# Designing a minibinder against a DUF2188 protein

## The target and its site

The target was a DUF2188 domain-containing protein from Pseudoalteromonas, and the sequence used may represent a single domain of it.

Target sequence: MSDKFVVFDEEDVWGCGDTEAEALEEAKTWYENADNNFEINYSNGNLVLASCNEDLVTFIERNSGNGVRLTKNKQGEAIMLSEINKDVRH

Starting minibinder, 92 residues: SEFEENLSPEELEELEKAKLIARLIERAKRMGRFFGYEFAEKHGLPVEVAERIIDAVDERIEEILRENDDLDEIIQELADLLVILMRLFKAQ

Co-folded model of the target and the binder:
Amino acid sequence: MSDKFVVFDEEDVWGCGDTEAEALEEAKTWYENADNNFEINYSNGNLVLASCNEDLVTFIERNSGNGVRLTKNKQGEAIMLSEINKDVRH
Amino acid sequence: SEFEENLSPEELEELEKAKLIARLIERAKRMGRFFGYEFAEKHGLPVEVAERIIDAVDERIEEILRENDDLDEIIQELADLLVILMRLFKAQ
Repeated sequence: MSDKFVVFDEEDVWGCGDTEAEALEEAKTWYENADNNFEINYSNGNLVLASCNEDLVTFIERNSGNGVRLTKNKQGEAIMLSEINKDVRH
Repeated sequence: SEFEENLSPEELEELEKAKLIARLIERAKRMGRFFGYEFAEKHGLPVEVAERIIDAVDERIEEILRENDDLDEIIQELADLLVILMRLFKAQ
């Protein structure tokens, strides 16, 4: 079901992988090249690691993670912010 | 390897770096495709323009791999390419 992993912040997805380690390593590598502090932002919760289904990872990768806004649901899974409002009364 | 994976610690480290390199390459290629097609579409340009952008990214990746022997240097160069591509995408 949720067999992929992503690392994301408020604006972007910085890493994806088949394992938590792969997603974290990718994110750490270029997050720091963009003059950010990975350790601080990961420890304070600005960067989030979550499981993610394959369809969503495919969408993220198609958009290269730029401007893809995610959140973590109660099950610990990454979902699109727009999916939270799907079929929900406003 | 062609034989069993009784890799030394050094060989295991190089394998993990090679895996990271592969992930960075795939992301850079996807960013190049995304930027190329978005740029061409936004400006009403033929798909050939997108393909030239994609080819330029592929050629940069090949250059990075060819001109660097050190896996850490390759990782750094690919990370720099990703930052450049992200900035180009956000500036369009």

The site included a target helix bearing E25, E26, T29 and W30, the loop residues N33 and A34, the nearby D12 and W14, and a polar stretch from E61 to N66. The binder faced it with helices 2 and 4. All structures here were modeled, so every effect on binding should be read as a prediction, not a measurement.

Each variant was made from the template, meaning the best design up to that point, and was compared with it.

## Helices 2 and 4 around target W30

The first change, E26->R, reversed the charge of a binder residue in helix 2 that had no consistent contact with the target. What it did to predicted binding was weaken it greatly. The variant could not be placed reliably on the target, and the contacts did not explain why. The starting design remained the template.

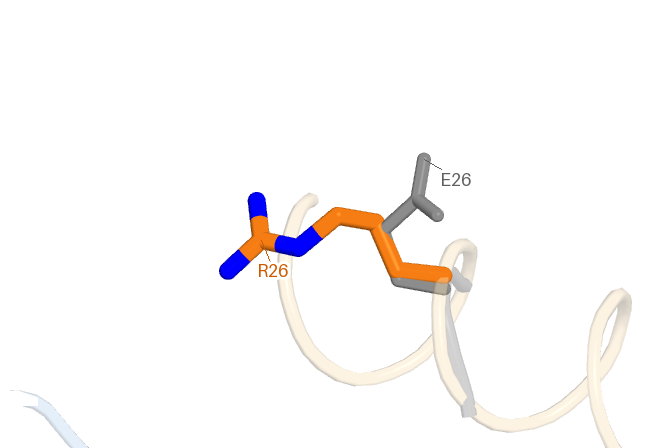
Binder change E26->R laid onto the template's pose, with the old side chain gray and the new one orange; target residues, blue in other close-ups, are too distant to be drawn. Each close-up shows one of several predicted models, with close polar atoms joined by dashes; a bond that most other predictions lack is treated as absent in the text.

In helix 4, D80->R replaced an aspartate that hydrogen-bonded to target N33. It seemed that this change, placed in the template, was unfavorable to modeled binding, and it was dropped. No dependable bound arrangement emerged. Arginine is long and its side chain donates hydrogen bonds, so it probably could not stand in for a short acceptor.

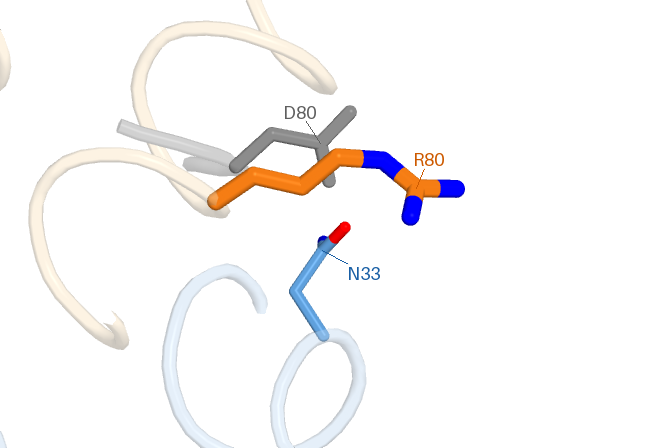
Binder change D80->R beside target N33.

R27->Y altered a helix 2 arginine that lay against target E26 and W30, formed a salt bridge with that glutamate, and hydrogen-bonded to the backbone of target S64. In this variant, predicted recognition of the target was far poorer. Its position on the target was uncertain, plausibly because a neutral ring could not replace the charge pairing. The template kept R27.

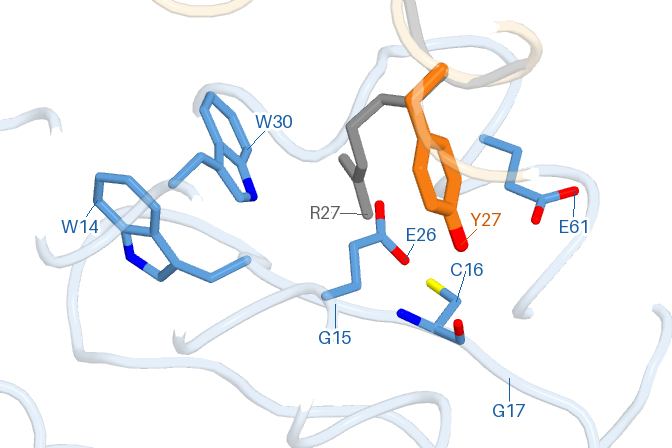
Binder change R27->Y laid onto the template's pose, near target residues including W14, E26, W30 and E61.

R27->F was then tried at the same arginine, the partner of target E26, W30 and S64; binding dropped sharply, per the model. Again there was no trustworthy placement, and R27 stayed. The two aromatic variants together suggested that this position needed arginine's charge and flexible reach, even with a tryptophan close by.

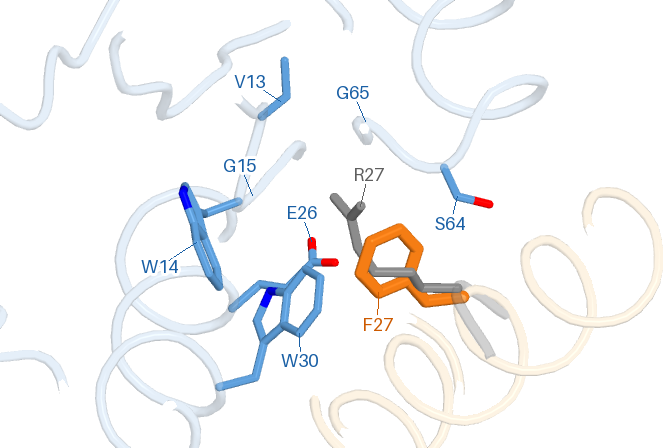
Binder change R27->F laid onto the template's pose, near target residues including W14, E26, W30 and S64.

L24->H replaced a helix 2 leucine that only grazed target E26 and T29. The computed result read as a probable large loss in affinity, so leucine was retained. The variant had no well-defined docking position. Such light contacts hardly accounted for the loss, although a polar ring may have disturbed the packing around this part of the helix.

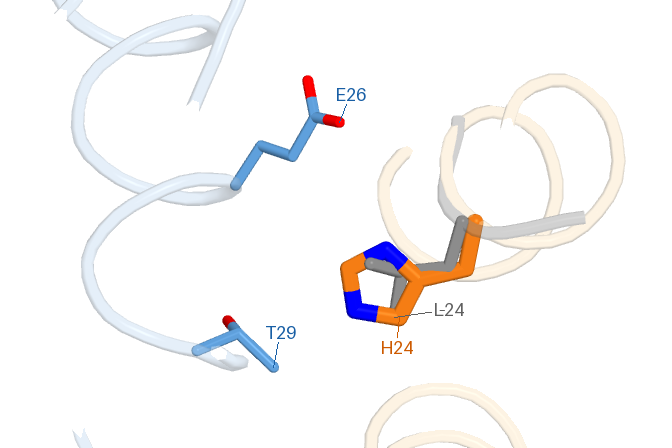
Binder change L24->H laid onto the template's pose, with target E26 and T29.

D80->N exchanged the helix 4 aspartate bonded to target N33 for its neutral amide. Its predicted effect was to weaken binding, and the template was unchanged. The complex could not be modeled with confidence. Since asparagine is nearly the size of aspartate, bulk alone could not explain both losses at position 80, and the carboxylate itself appeared to matter.

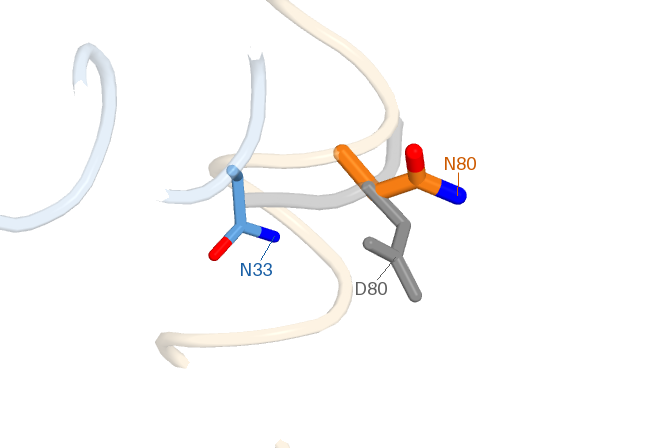
Binder change D80->N beside target N33.

M31->Y changed a helix 2 methionine that rested against target W30 and S64 and bonded to S64 through its own backbone. In the template, tyrosine seemed strongly unfavorable to predicted binding, and it was not adopted. The model settled on no reliable complex. Methionine can bend to fit its neighbors, whereas a broad, rigid ring may have crowded them.

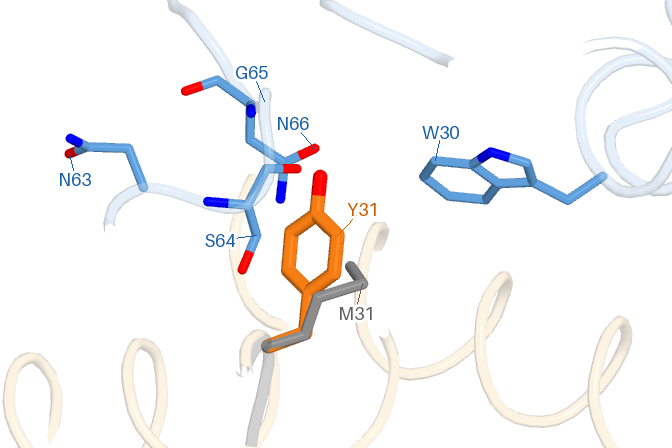
Binder change M31->Y laid onto the template's pose, with target W30 and N63 through N66.

L82->I substituted an isomer for the helix 4 leucine that leaned on target W30. In this variant, modeled recognition was far poorer, and L82 stayed. The binding geometry was left unresolved. Isoleucine is similarly hydrophobic but branches nearer the backbone, which suggested that side-chain shape mattered here.

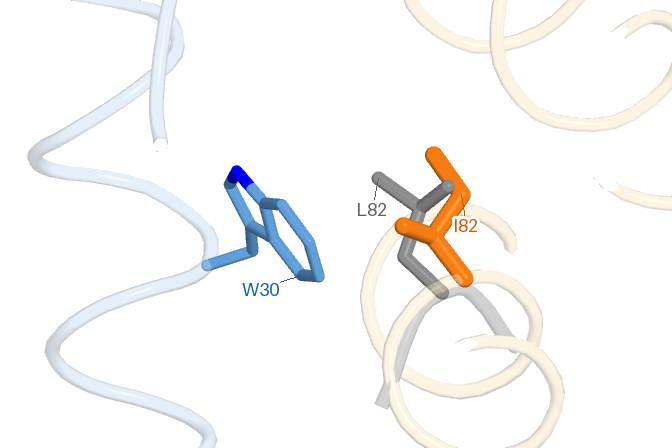
Binder change L82->I laid onto the template's pose, with target W30.

## The target's polar stretch and its N33 loop

R30->N shortened a helix 2 residue that lay along target E61 and formed a salt bridge with it. When this was tried, binding rose, per the model, and the variant became the template.

Binder N30 hydrogen-bonded to the backbone of target E61 and nestled against R62 and S64. Elsewhere, binder R27 gained a bond to the backbone of target V13, and binder R87 gained a salt bridge with target D35. Binder R27 lost its packing with target W30, M31 its backbone bond to target S64, and A79 its packing with target N33. A short amide may have let the helix seat better, although the gain could not be assigned to one contact.

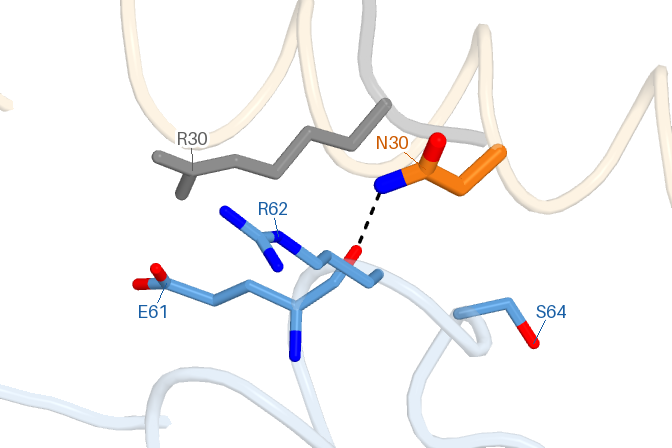
Binder change R30->N with target E61, R62 and S64.

D80->N was repeated in this new template, where the aspartate still hydrogen-bonded to target N33. The prediction pointed to a probable loss in affinity, and D80 was kept. Binder N80 only brushed N33, while binder A79 gained contact with target N33 and lost it with W30. This supported the inference that a carboxylate, as a strong acceptor, held the target's amide better than either replacement did.

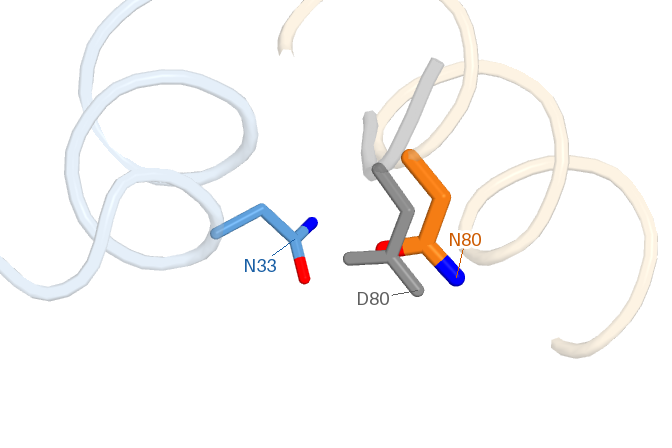
Binder change D80->N in the N30 template, beside target N33.

F34->N replaced a helix 2 phenylalanine, one turn beyond N30, whose ring sat against target R62 and N63. What this did to predicted binding was strengthen it greatly. The template now carried R30->N/F34->N.

Binder N34 formed hydrogen bonds to the backbone of target R62 and S64. Binder M31 also came against target G65 and binder E38 bonded to target N66, while the bond from R27 to target V13 disappeared. A phenyl ring can cover backbone polar groups but cannot satisfy them as an amide can, which probably made asparagine the better partner.

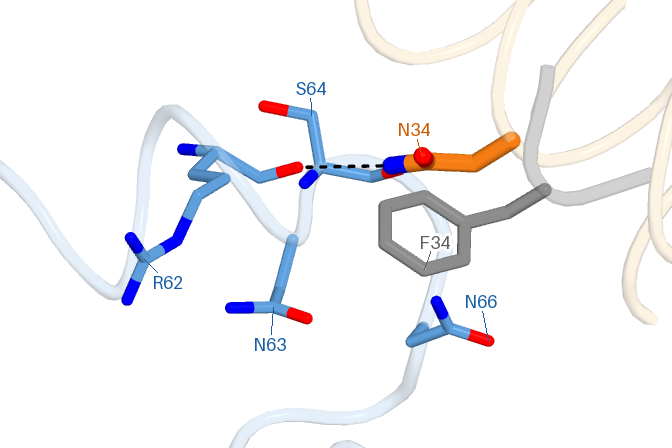
Binder change F34->N with target R62, N63, S64 and N66.

## The target's glutamates and the flanks of the site

E16->R reversed the charge of a helix 2 glutamate that lay near target E22 and E25. Placed in the template, it seemed favorable to modeled binding, and it was carried forward with both asparagines. Binder R16 lay against target E25 and formed a salt bridge with it. The likely reason for the gain was that a repulsion had become an attraction.

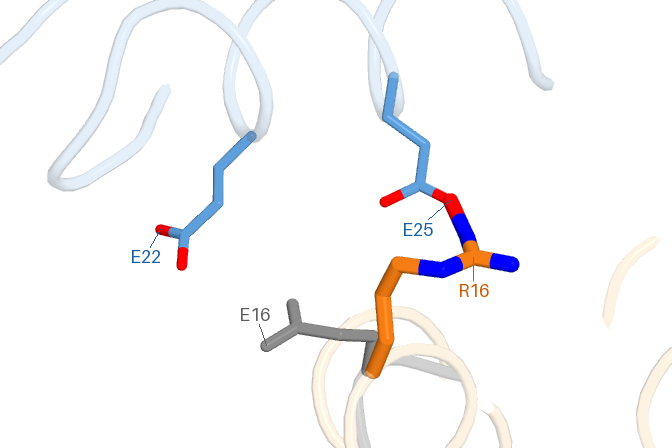
Binder change E16->R with target E22 and E25.

V83->T introduced a hydroxyl into a helix 4 side chain that touched target N33 and A34. In this variant, predicted recognition was intact but no better, so valine stayed. Binder T83 hydrogen-bonded to N33 and still touched A34. Binder R27 and M31 gained packing with target W30, while A79 traded target T29 and W30 for N33. These gains and losses may have roughly canceled.

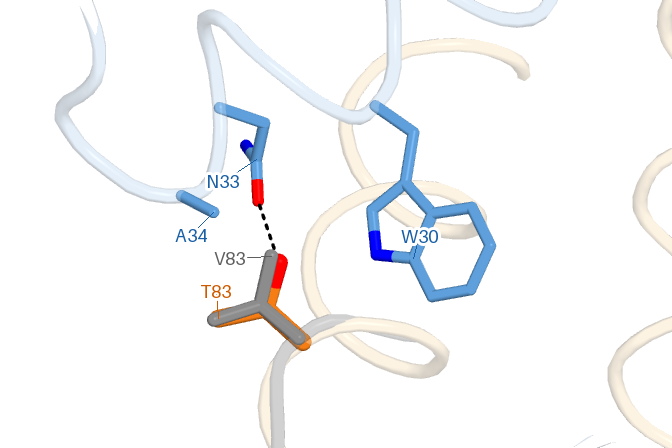
Binder change V83->T with target W30, N33 and A34.

E26->R was tried again, now that this binder glutamate lay near the like charge of target E61; binding held about steady, per the model, and the change was not kept. Binder R26 formed a salt bridge with E61. However, binder R23 gave up its own bridge to E61 and its contacts with target C16, turning to target E22 and E25. One arginine had apparently displaced another for little net benefit. The contrast with the first variant showed how much a change's effect could depend on its template.

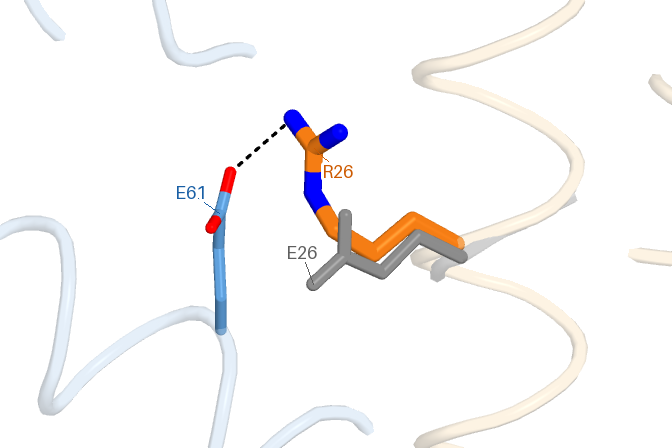
Binder change E26->R beside target E61.

N34->Q added a methylene group to the binder amide that bonded to the backbone of target R62 and S64. The modeled outcome was a probable loss in affinity, and N34 remained. Binder Q34 rested against target N63 without those bonds. Binder M31 lost contact with target G65, although R27 gained contacts with target V13 and W30, and binder E26 no longer lay near target E61. Glutamine was probably too long to present its amide to the same backbone groups.

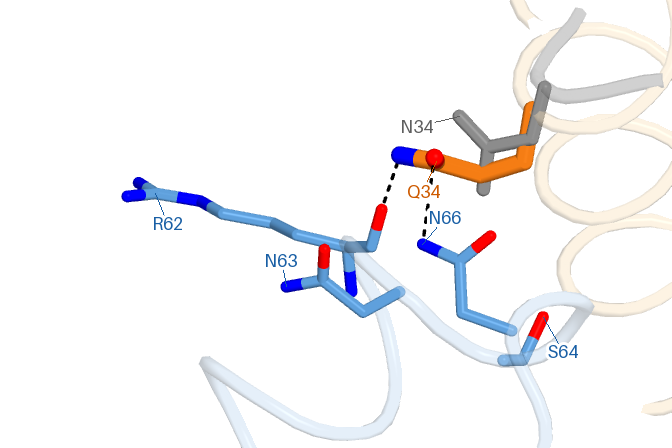
Binder change N34->Q with target R62, N63, S64 and N66.

A18->M enlarged a helix 2 residue that had no persistent contact with the target. What it did to predicted binding was leave it essentially as it was, so alanine was retained. The methionine found no lasting partner either, presumably because this position lay outside the interface.

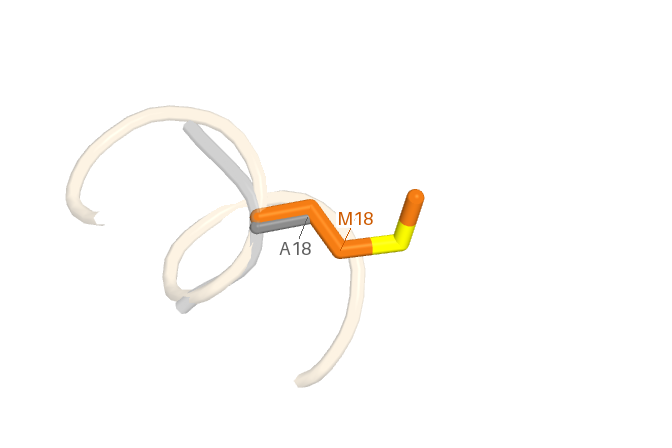
Binder change A18->M, with no target residue near enough to be drawn.

## The whole interface

The best design overall carried E16->R/R30->N/F34->N, all in helix 2. It was predicted to bind far better than the starting design, and its interface was modeled with confidence.

Final sequence: SEFEENLSPEELEELRKAKLIARLIERAKNMGRNFGYEFAEKHGLPVEVAERIIDAVDERIEEILRENDDLDEIIQELADLLVILMRLFKAQ

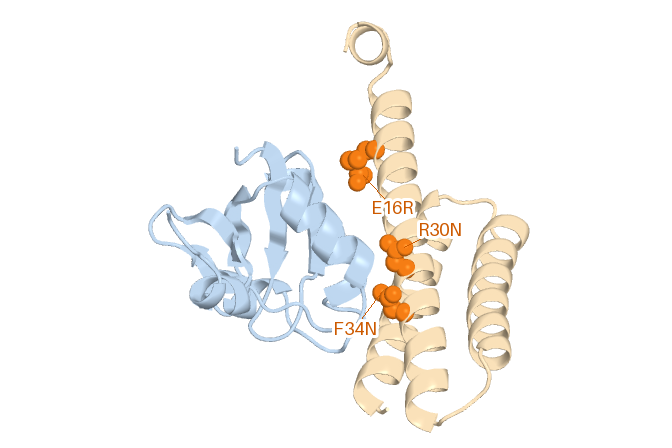
The final complex, with the target pale blue, the binder pale orange, and the side chains changed by E16->R/R30->N/F34->N as orange spheres.

Along binder helix 2, the predictions favored positive side chains opposite the target's glutamates: R16 paired with target E25, R23 with target E26 and E61, and R27 with target E26. Farther along, they favored short amides at binder positions 30 and 34, which bonded to the backbone of target E61, R62 and S64. Binder R33 and E38 added hydrogen bonds to the same polar stretch, and the flexible M31 fitted against target S64 and G65.

On helix 4, binder A79, L82 and M86 gave target W30 a nonpolar cover, with M86 also reaching target W14 and F89 lying against target G65 and N66. The predictions favored aspartate at binder position 80 for target N33 and accepted either valine or threonine at 83. Binder R87 paired with target D35, and K90 with target E11 and D12, although neither position was varied.

The predictions disfavored aromatic rings at binder positions 27 and 34, tyrosine at 31, histidine at 24, and loss of the carboxylate at 80. They also disfavored the conservative L82->I and N34->Q, which suggested that this target required a matching side-chain shape and length as well as suitable chemistry.